The target was PBS lyase from Streptomycetaceae.

Target sequence: MSTAAQDRADDRLRAVIRPLWTEPDPQPRRAIITRLHQQARDVHDVRVAQPALTVAILDPDVDVRRAAMAVTEERAASGADIRLALPAMALVAEHPDTEIRERVWGALIMSDSRHDDAIIALSDLAHRVSVGDPDPDIRHAASRIAARIARVKDQHSSVAANEI

Starting minibinder sequence: MNLLSKNVSEKEFYDLLAENAKHIKETGVSVETARKNIAEAYEHLLDGGDIDKAKEILMKPDQ

A model of the two together, with the target as the first chain:
Amino acid sequence: MSTAAQDRADDRLRAVIRPLWTEPDPQPRRAIITRLHQQARDVHDVRVAQPALTVAILDPDVDVRRAAMAVTEERAASGADIRLALPAMALVAEHPDTEIRERVWGALIMSDSRHDDAIIALSDLAHRVSVGDPDPDIRHAASRIAARIARVKDQHSSVAANEI
Amino acid sequence: MNLLSKNVSEKEFYDLLAENAKHIKETGVSVETARKNIAEAYEHLLDGGDIDKAKEILMKPDQ
Repeated sequence: MSTAAQDRADDRLRAVIRPLWTEPDPQPRRAIITRLHQQARDVHDVRVAQPALTVAILDPDVDVRRAAMAVTEERAASGADIRLALPAMALVAEHPDTEIRERVWGALIMSDSRHDDAIIALSDLAHRVSVGDPDPDIRHAASRIAARIARVKDQHSSVAANEI
Repeated sequence: MNLLSKNVSEKEFYDLLAENAKHIKETGVSVETARKNIAEAYEHLLDGGDIDKAKEILMKPDQ
């Protein structure tokens, strides 16, 4: 992609991100997420929108948070790269709202192996949730993520042991 | 390629995100502060800023 094309793509992304944290009214913020959700269902590439969805996962409005996580989980289920969402997902992985927690752990379960190196940082979180979450389905999902992280760490140790 | 920055490898960026998630949980930074920090850090990287400054932005404490 040329530098000019990259600059235009960057400007479009900034225009989407900025209203999600500068607009005081949650209804315009929700409208942006609804539009992004529609695009994701049409299988158009919305990966340039994932930074905006990540900010929205942490929105003070419950409906914006739920909508942003729903789109992010749907993207993961469709094989998209959601690594940009991981910091926000980690922050809400223990949120009181069970729907948010369900979608966080569901998105991690559905994420492909491109995410493996990034999710290693979630090891302590996954172990804590696997024993502590009040929801048994969430405990099970977190235990599956903890096991995945352990397998990734074993693979890294085997590769390092083979280095001369 | 990193969608947010031409100056940072994809691996460097995702390692930063993973480290940031762990740091925020350990320090207990509020969700509202984390949201503002993430938005500011992503804007910085879109402007061509360096990863060290983005890290500083992400790690900013509650006011």

None of these binders was made or assayed, so every structure and outcome is a prediction.

## Design 1: Y42→K

The replacement modeled here was Y42→K, in binder helix 2, and it appeared to impair binding severely. The tyrosine had rested against target P51 and T54, whereas with lysine the binder could not be placed reliably. A flexible, charged side chain was probably a poor substitute for the ring, and Y42 stayed.

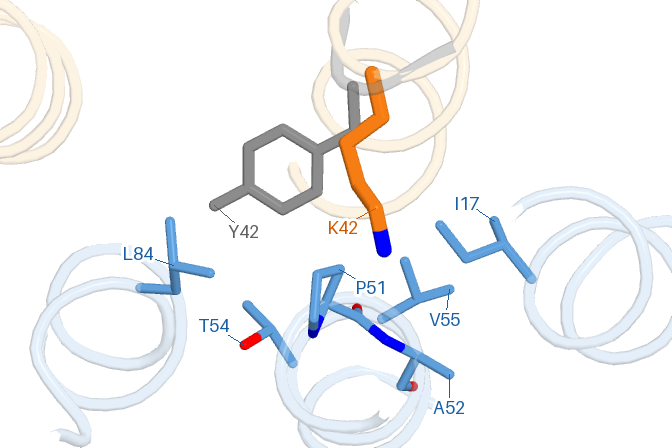
Y42→K laid onto the earlier pose, with the old side chain gray, the new one orange and target residues, including P51 and T54, blue. These views use one predicted model apiece and draw its polar contacts as dashes; a bond that most other predictions lack is treated as absent in the text.

## Design 2: D47→G

With D47→G in helix 2, predicted binding held about steady versus the running best. Aspartate and glycine alike only grazed target R14, although neighboring binder L46 lost its packing against that arginine. The aspartate seemed to contribute little in this setting, and the replacement was not kept.

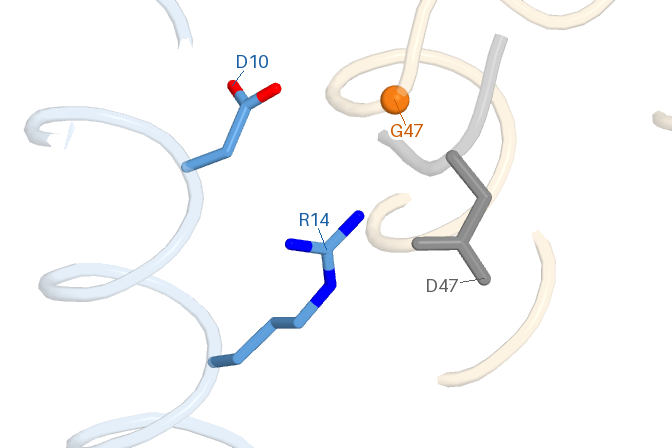
D47→G beside target D10 and R14.

## Design 3: R35→L

Due to R35→L in helix 2, the predicted interaction was badly undermined. The arginine had formed a salt bridge with target D59, hydrogen-bonded to the backbone of target L20 and lain against target L58 and P60, despite the nearby positive charge of target R29. Leucine could supply neither polar interaction, which may explain why no dependable pose emerged. It was dropped.

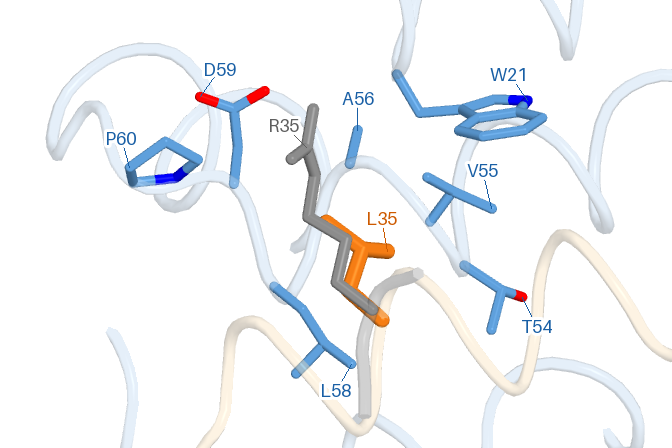
R35→L laid onto the earlier pose, near target L58, D59 and P60.

## Design 4: R35→V

Consider R35→V, at the same position. Relative to the running best, the predicted affinity was greatly lowered, and the binder's placement was again uncertain. Valine lacked the reach and charge to replace the arginine's bonds to target D59 and L20. Both nonpolar replacements suggested that hydrophobic contact alone was insufficient here, and R35 remained.

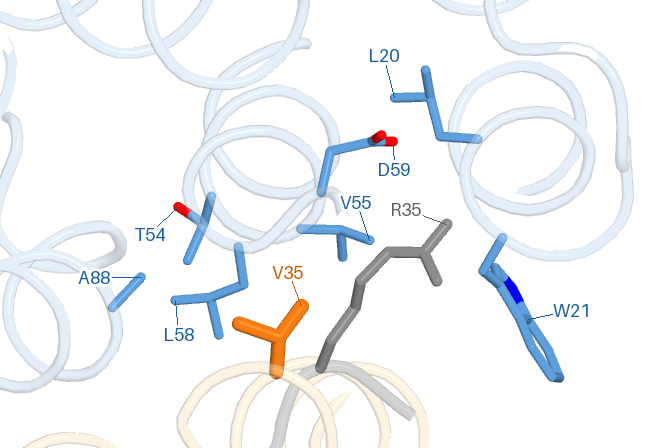
R35→V laid onto the earlier pose, near target L20, L58 and D59.

## Design 5: A21→G

Introducing A21→G in helix 1 left predicted binding essentially intact. The alanine had only brushed target P87, and glycine made no lasting contact. Removing so lightly engaged a methyl group apparently cost little. The starting sequence remained the running best.

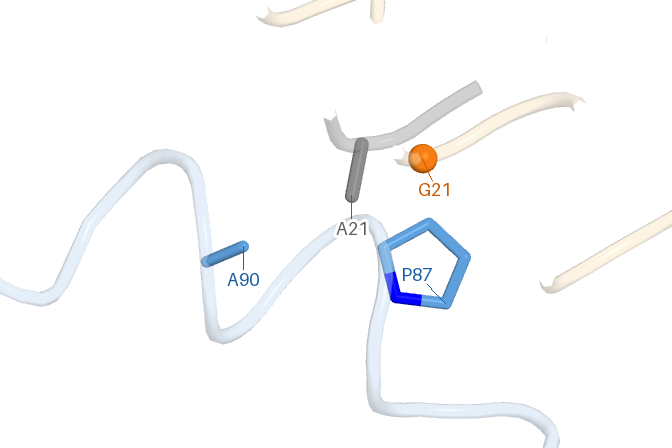
A21→G beside target P87 and A90.

## Design 6: L17→I

This design modeled L17→I in helix 1, which appeared to enhance binding. Both side chains nestled against target L84 and P87, while binder E43 lost its hydrogen bond and packing with target W21. The contacts did not explain the gain, though isoleucine, branched nearer the backbone, may have fitted the nonpolar patch better. This design became the running best.

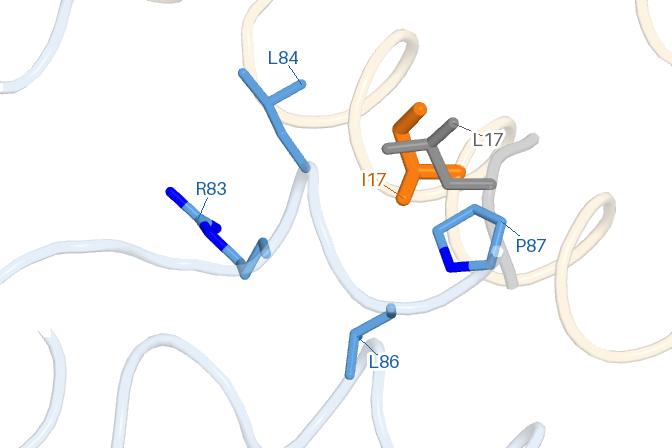
L17→I among target R83, L84, L86 and P87.

## Design 7: A34→Y

With A34→Y in helix 2, computed binding deteriorated versus the running best. Tyrosine pressed against target L58 and L91, which alanine had scarcely reached. However, binder A39 lost contact with target V55, and binder L46 lost a backbone hydrogen bond to target R14. The bulky ring may have disturbed the seating of the helix, and it was not retained.

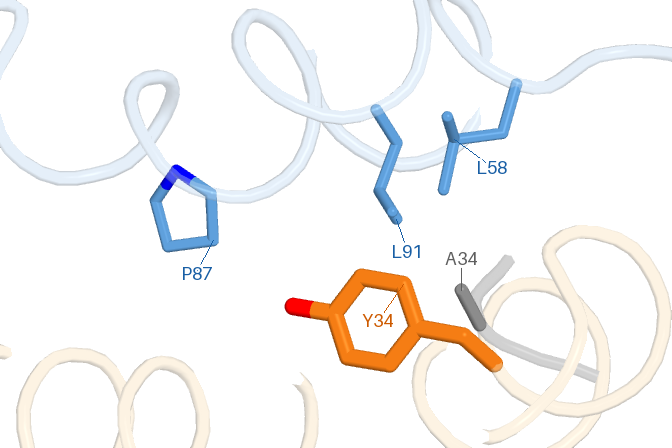
A34→Y beside target L58, P87 and L91.

## Design 8: M1→W

Due to M1→W in the binder's N-terminal loop, the modeled interaction was severely weakened. Neither residue held a stable contact with the target, yet the pose shifted. Binder Y42 lost target T54 and its hydrogen bond to the backbone of target L84, and binder A39 lost target V55. New contacts, including binder F13 with target P51 and binder Y42 with target W21, evidently did not compensate. Why tryptophan moved the binder was unclear, and M1 stayed.

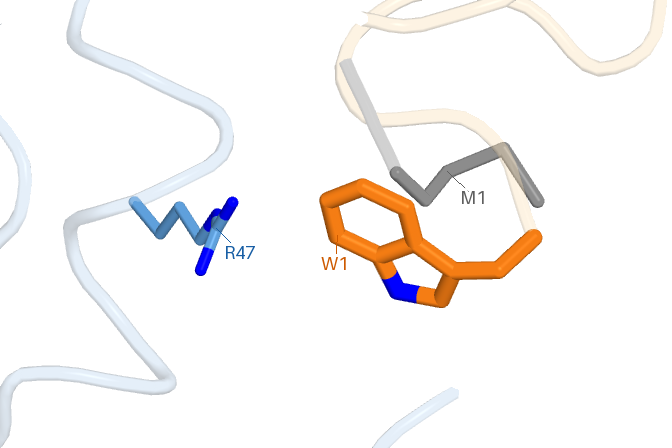
M1→W near target R47, with the old binder laid onto the new pose.

## Design 9: A34→L

The next replacement to consider was A34→L. Relative to the running best, the expected affinity was sharply lowered. Alanine had skimmed target L58 and L91, while leucine skimmed only L91, and binder L3 came away from target R47. These small changes did not account for so large a drop, but both larger residues tried here suggested a position intolerant of bulk. Alanine was kept.

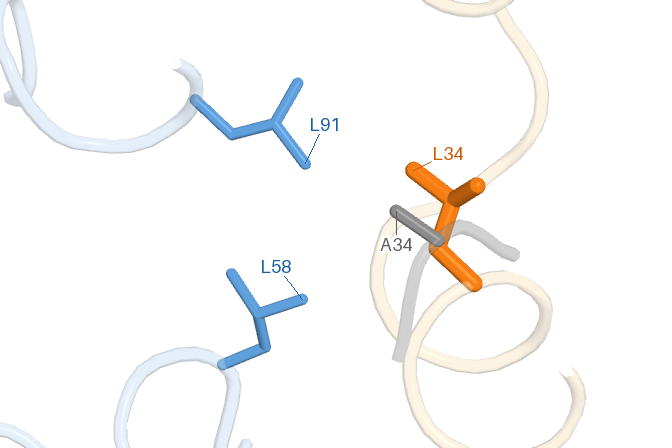
A34→L beside target L58 and L91.

## Design 10: E10→Y

Introducing E10→Y in helix 1 lowered predicted binding. A salt bridge with target R83 gave way to packing against target L84, and the binder shifted. Helix 1 picked up contacts with target P51, T54 and P87, but binder L3, A39 and Y42 lost theirs with target R47, V55 and P51, respectively. The charge pair may have helped hold the binder in register, and E10 remained.

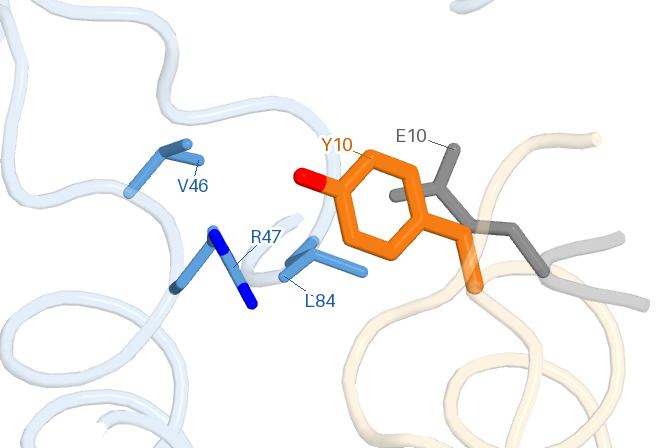
E10→Y near target V46, R47 and L84, with the old binder laid onto the new pose.

## Design 11: A21→I

What was modeled in this case was A21→I, and it appeared to enhance binding greatly. In the running best, alanine had rested against target P87 alone, whereas isoleucine also reached target L86, A121 and L122. Elsewhere, binder F13 gained target R83, binder L46 moved from target L13 to P51, and binder L3 lost target R47.

Isoleucine probably filled a hydrophobic recess that alanine had left mostly empty, which would also explain why trimming alanine to glycine had mattered so little. This design, carrying L17→I and A21→I, became the running best.

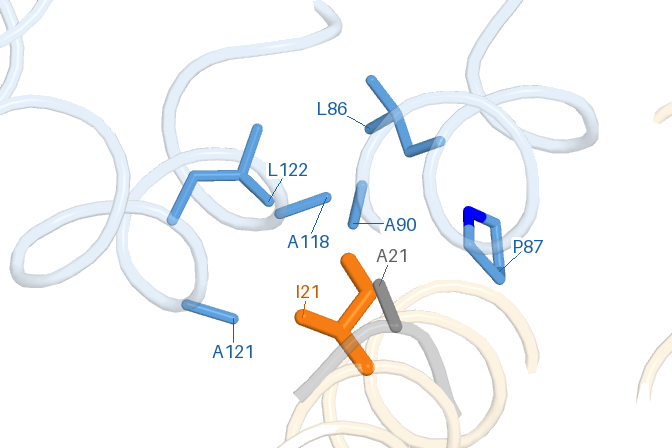
A21→I among target L86, P87, A121 and L122.

## Design 12: A39→S

With A39→S in helix 2, modeled binding stayed about level with the running best. Alanine had touched target W21 and V55, and serine kept only V55. The position seemed to tolerate a small polar group without profiting from it, and the replacement was not carried forward.

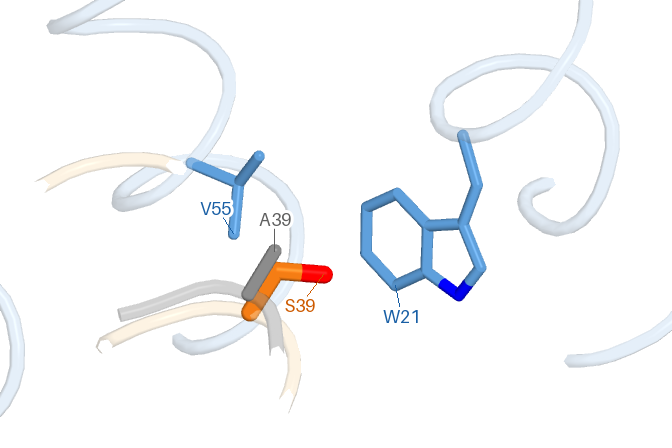
A39→S beside target W21 and V55.

## Design 13: M1→Q

After M1→Q, the predicted interaction was largely undisturbed. Methionine had made glancing contact with target R47 and D81, and glutamine did so only with D81, while binder L3 regained target R47. Position 1 seemed to offer little direct grip, although tryptophan had shown that a change there could still be disruptive. Methionine was retained.

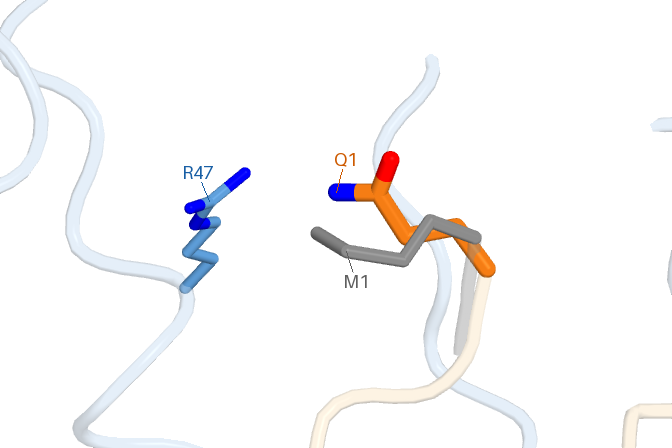
M1→Q near target R47.

## Design 14: I17→S

Consider I17→S in helix 1. Relative to the running best, the computed affinity was lowered steeply. Isoleucine had by then been wedged against target R83, L84, L86 and P87, of which serine kept only P87. Binder I21 gained target A90, and binder L46 slipped from target P51 back to L13. The small polar residue probably left a largely nonpolar patch uncovered, and I17 stayed.

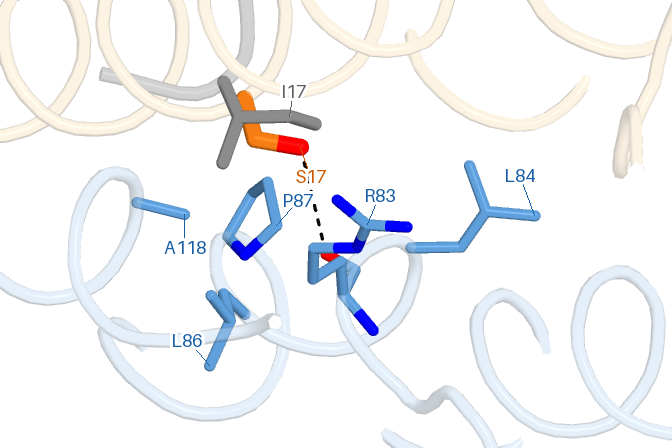
I17→S among target R83, L84, L86 and P87.

## Design 15: F13→I

Introducing F13→I in helix 1 left expected binding roughly unchanged. Phenylalanine had leaned on target R83 and L84, while isoleucine only just reached L84. The ring's contacts thus seemed dispensable, perhaps because binder I17 covered the same two residues. The running best kept F13.

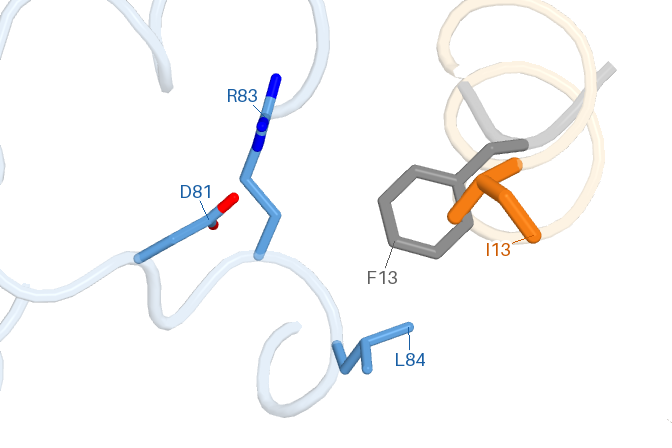
F13→I beside target D81, R83 and L84.

## Design 16: Y42→F

Here the modeled replacement was Y42→F, and it appeared to impair binding. Phenylalanine preserved the packing against target P51, T54 and L84, but had no hydroxyl to bond with the L84 backbone. Binder R35 and E43 gained target W21 and I17, respectively, and binder L46 traded target P51 for L13. The missing hydrogen bond was the likeliest cause, and the heavier loss with lysine in an earlier background suggested that the ring mattered too. Y42 was retained.

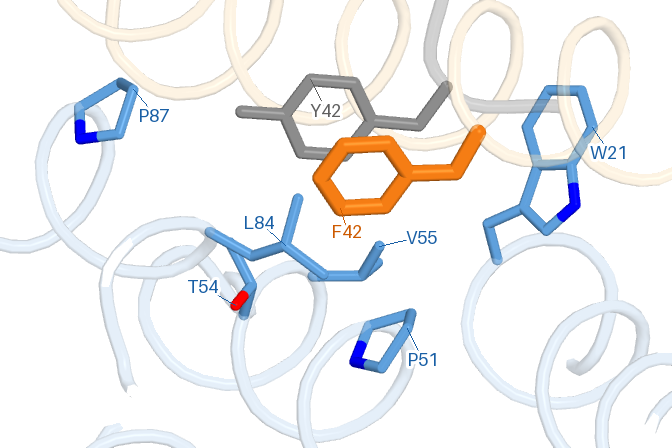
Y42→F among target P51, T54 and L84.

## Design 17: Y14→N

With Y14→N in helix 1, predicted binding improved over the running best. The tyrosine had lain against target D117 and A118, whereas asparagine hydrogen-bonded to target R83. A compact amide may have suited this charged part of the surface better than a large ring, giving R83 another polar partner alongside binder E10. The replacement was kept.

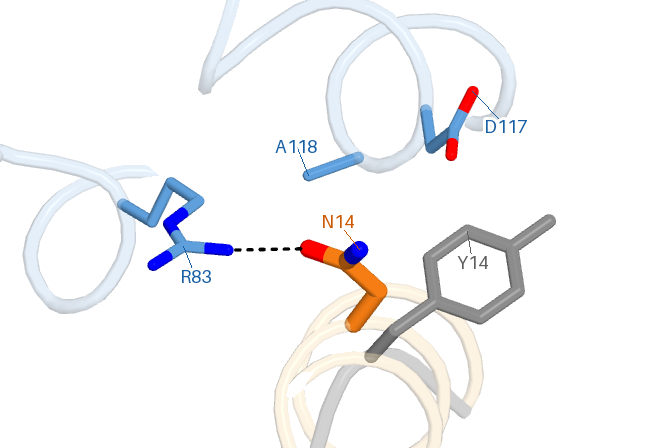
Y14→N beside target R83, D117 and A118.

## What the predictions favored

The best design overall combined Y14→N, L17→I and A21→I. It was predicted to bind far better than the start, with a confidently modeled interface.

Final sequence: MNLLSKNVSEKEFNDLIAENIKHIKETGVSVETARKNIAEAYEHLLDGGDIDKAKEILMKPDQ

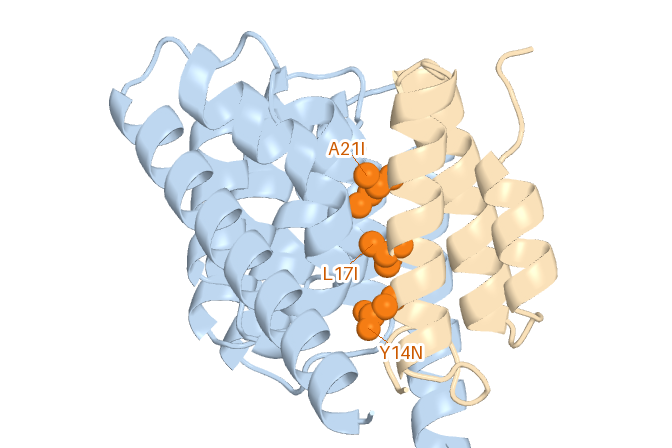
The whole final complex, with the target pale blue, the binder pale orange and the side chains that differ from the start as orange spheres.

On binder helix 1, the predictions favored branched hydrophobic side chains at positions 17 and 21, with isoleucines covering the target patch formed by L84, L86, P87, A121 and L122. Beside them, they favored polar partners for target R83: glutamate at binder position 10 and asparagine at 14.

On helix 2, they favored arginine at 35, able to reach target D59 and the L20 backbone, and tyrosine at 42, with its ring against target P51 and T54 and its hydroxyl bonded to the L84 backbone. Binder position 34 fared best as a small alanine. The replacements F13→I, A39→S, D47→G and M1→Q were tolerated without benefit.

The predictions argued against nonpolar replacements at binder position 35, loss of the tyrosine at 42 or the glutamate at 10, a small polar residue at 17, bulk at 34 and tryptophan at 1. Added bulk helped at position 21, where a hydrophobic recess appeared to be available, whereas new contacts that came at the expense of helix 2's packing against target V55 went with weaker predicted binding.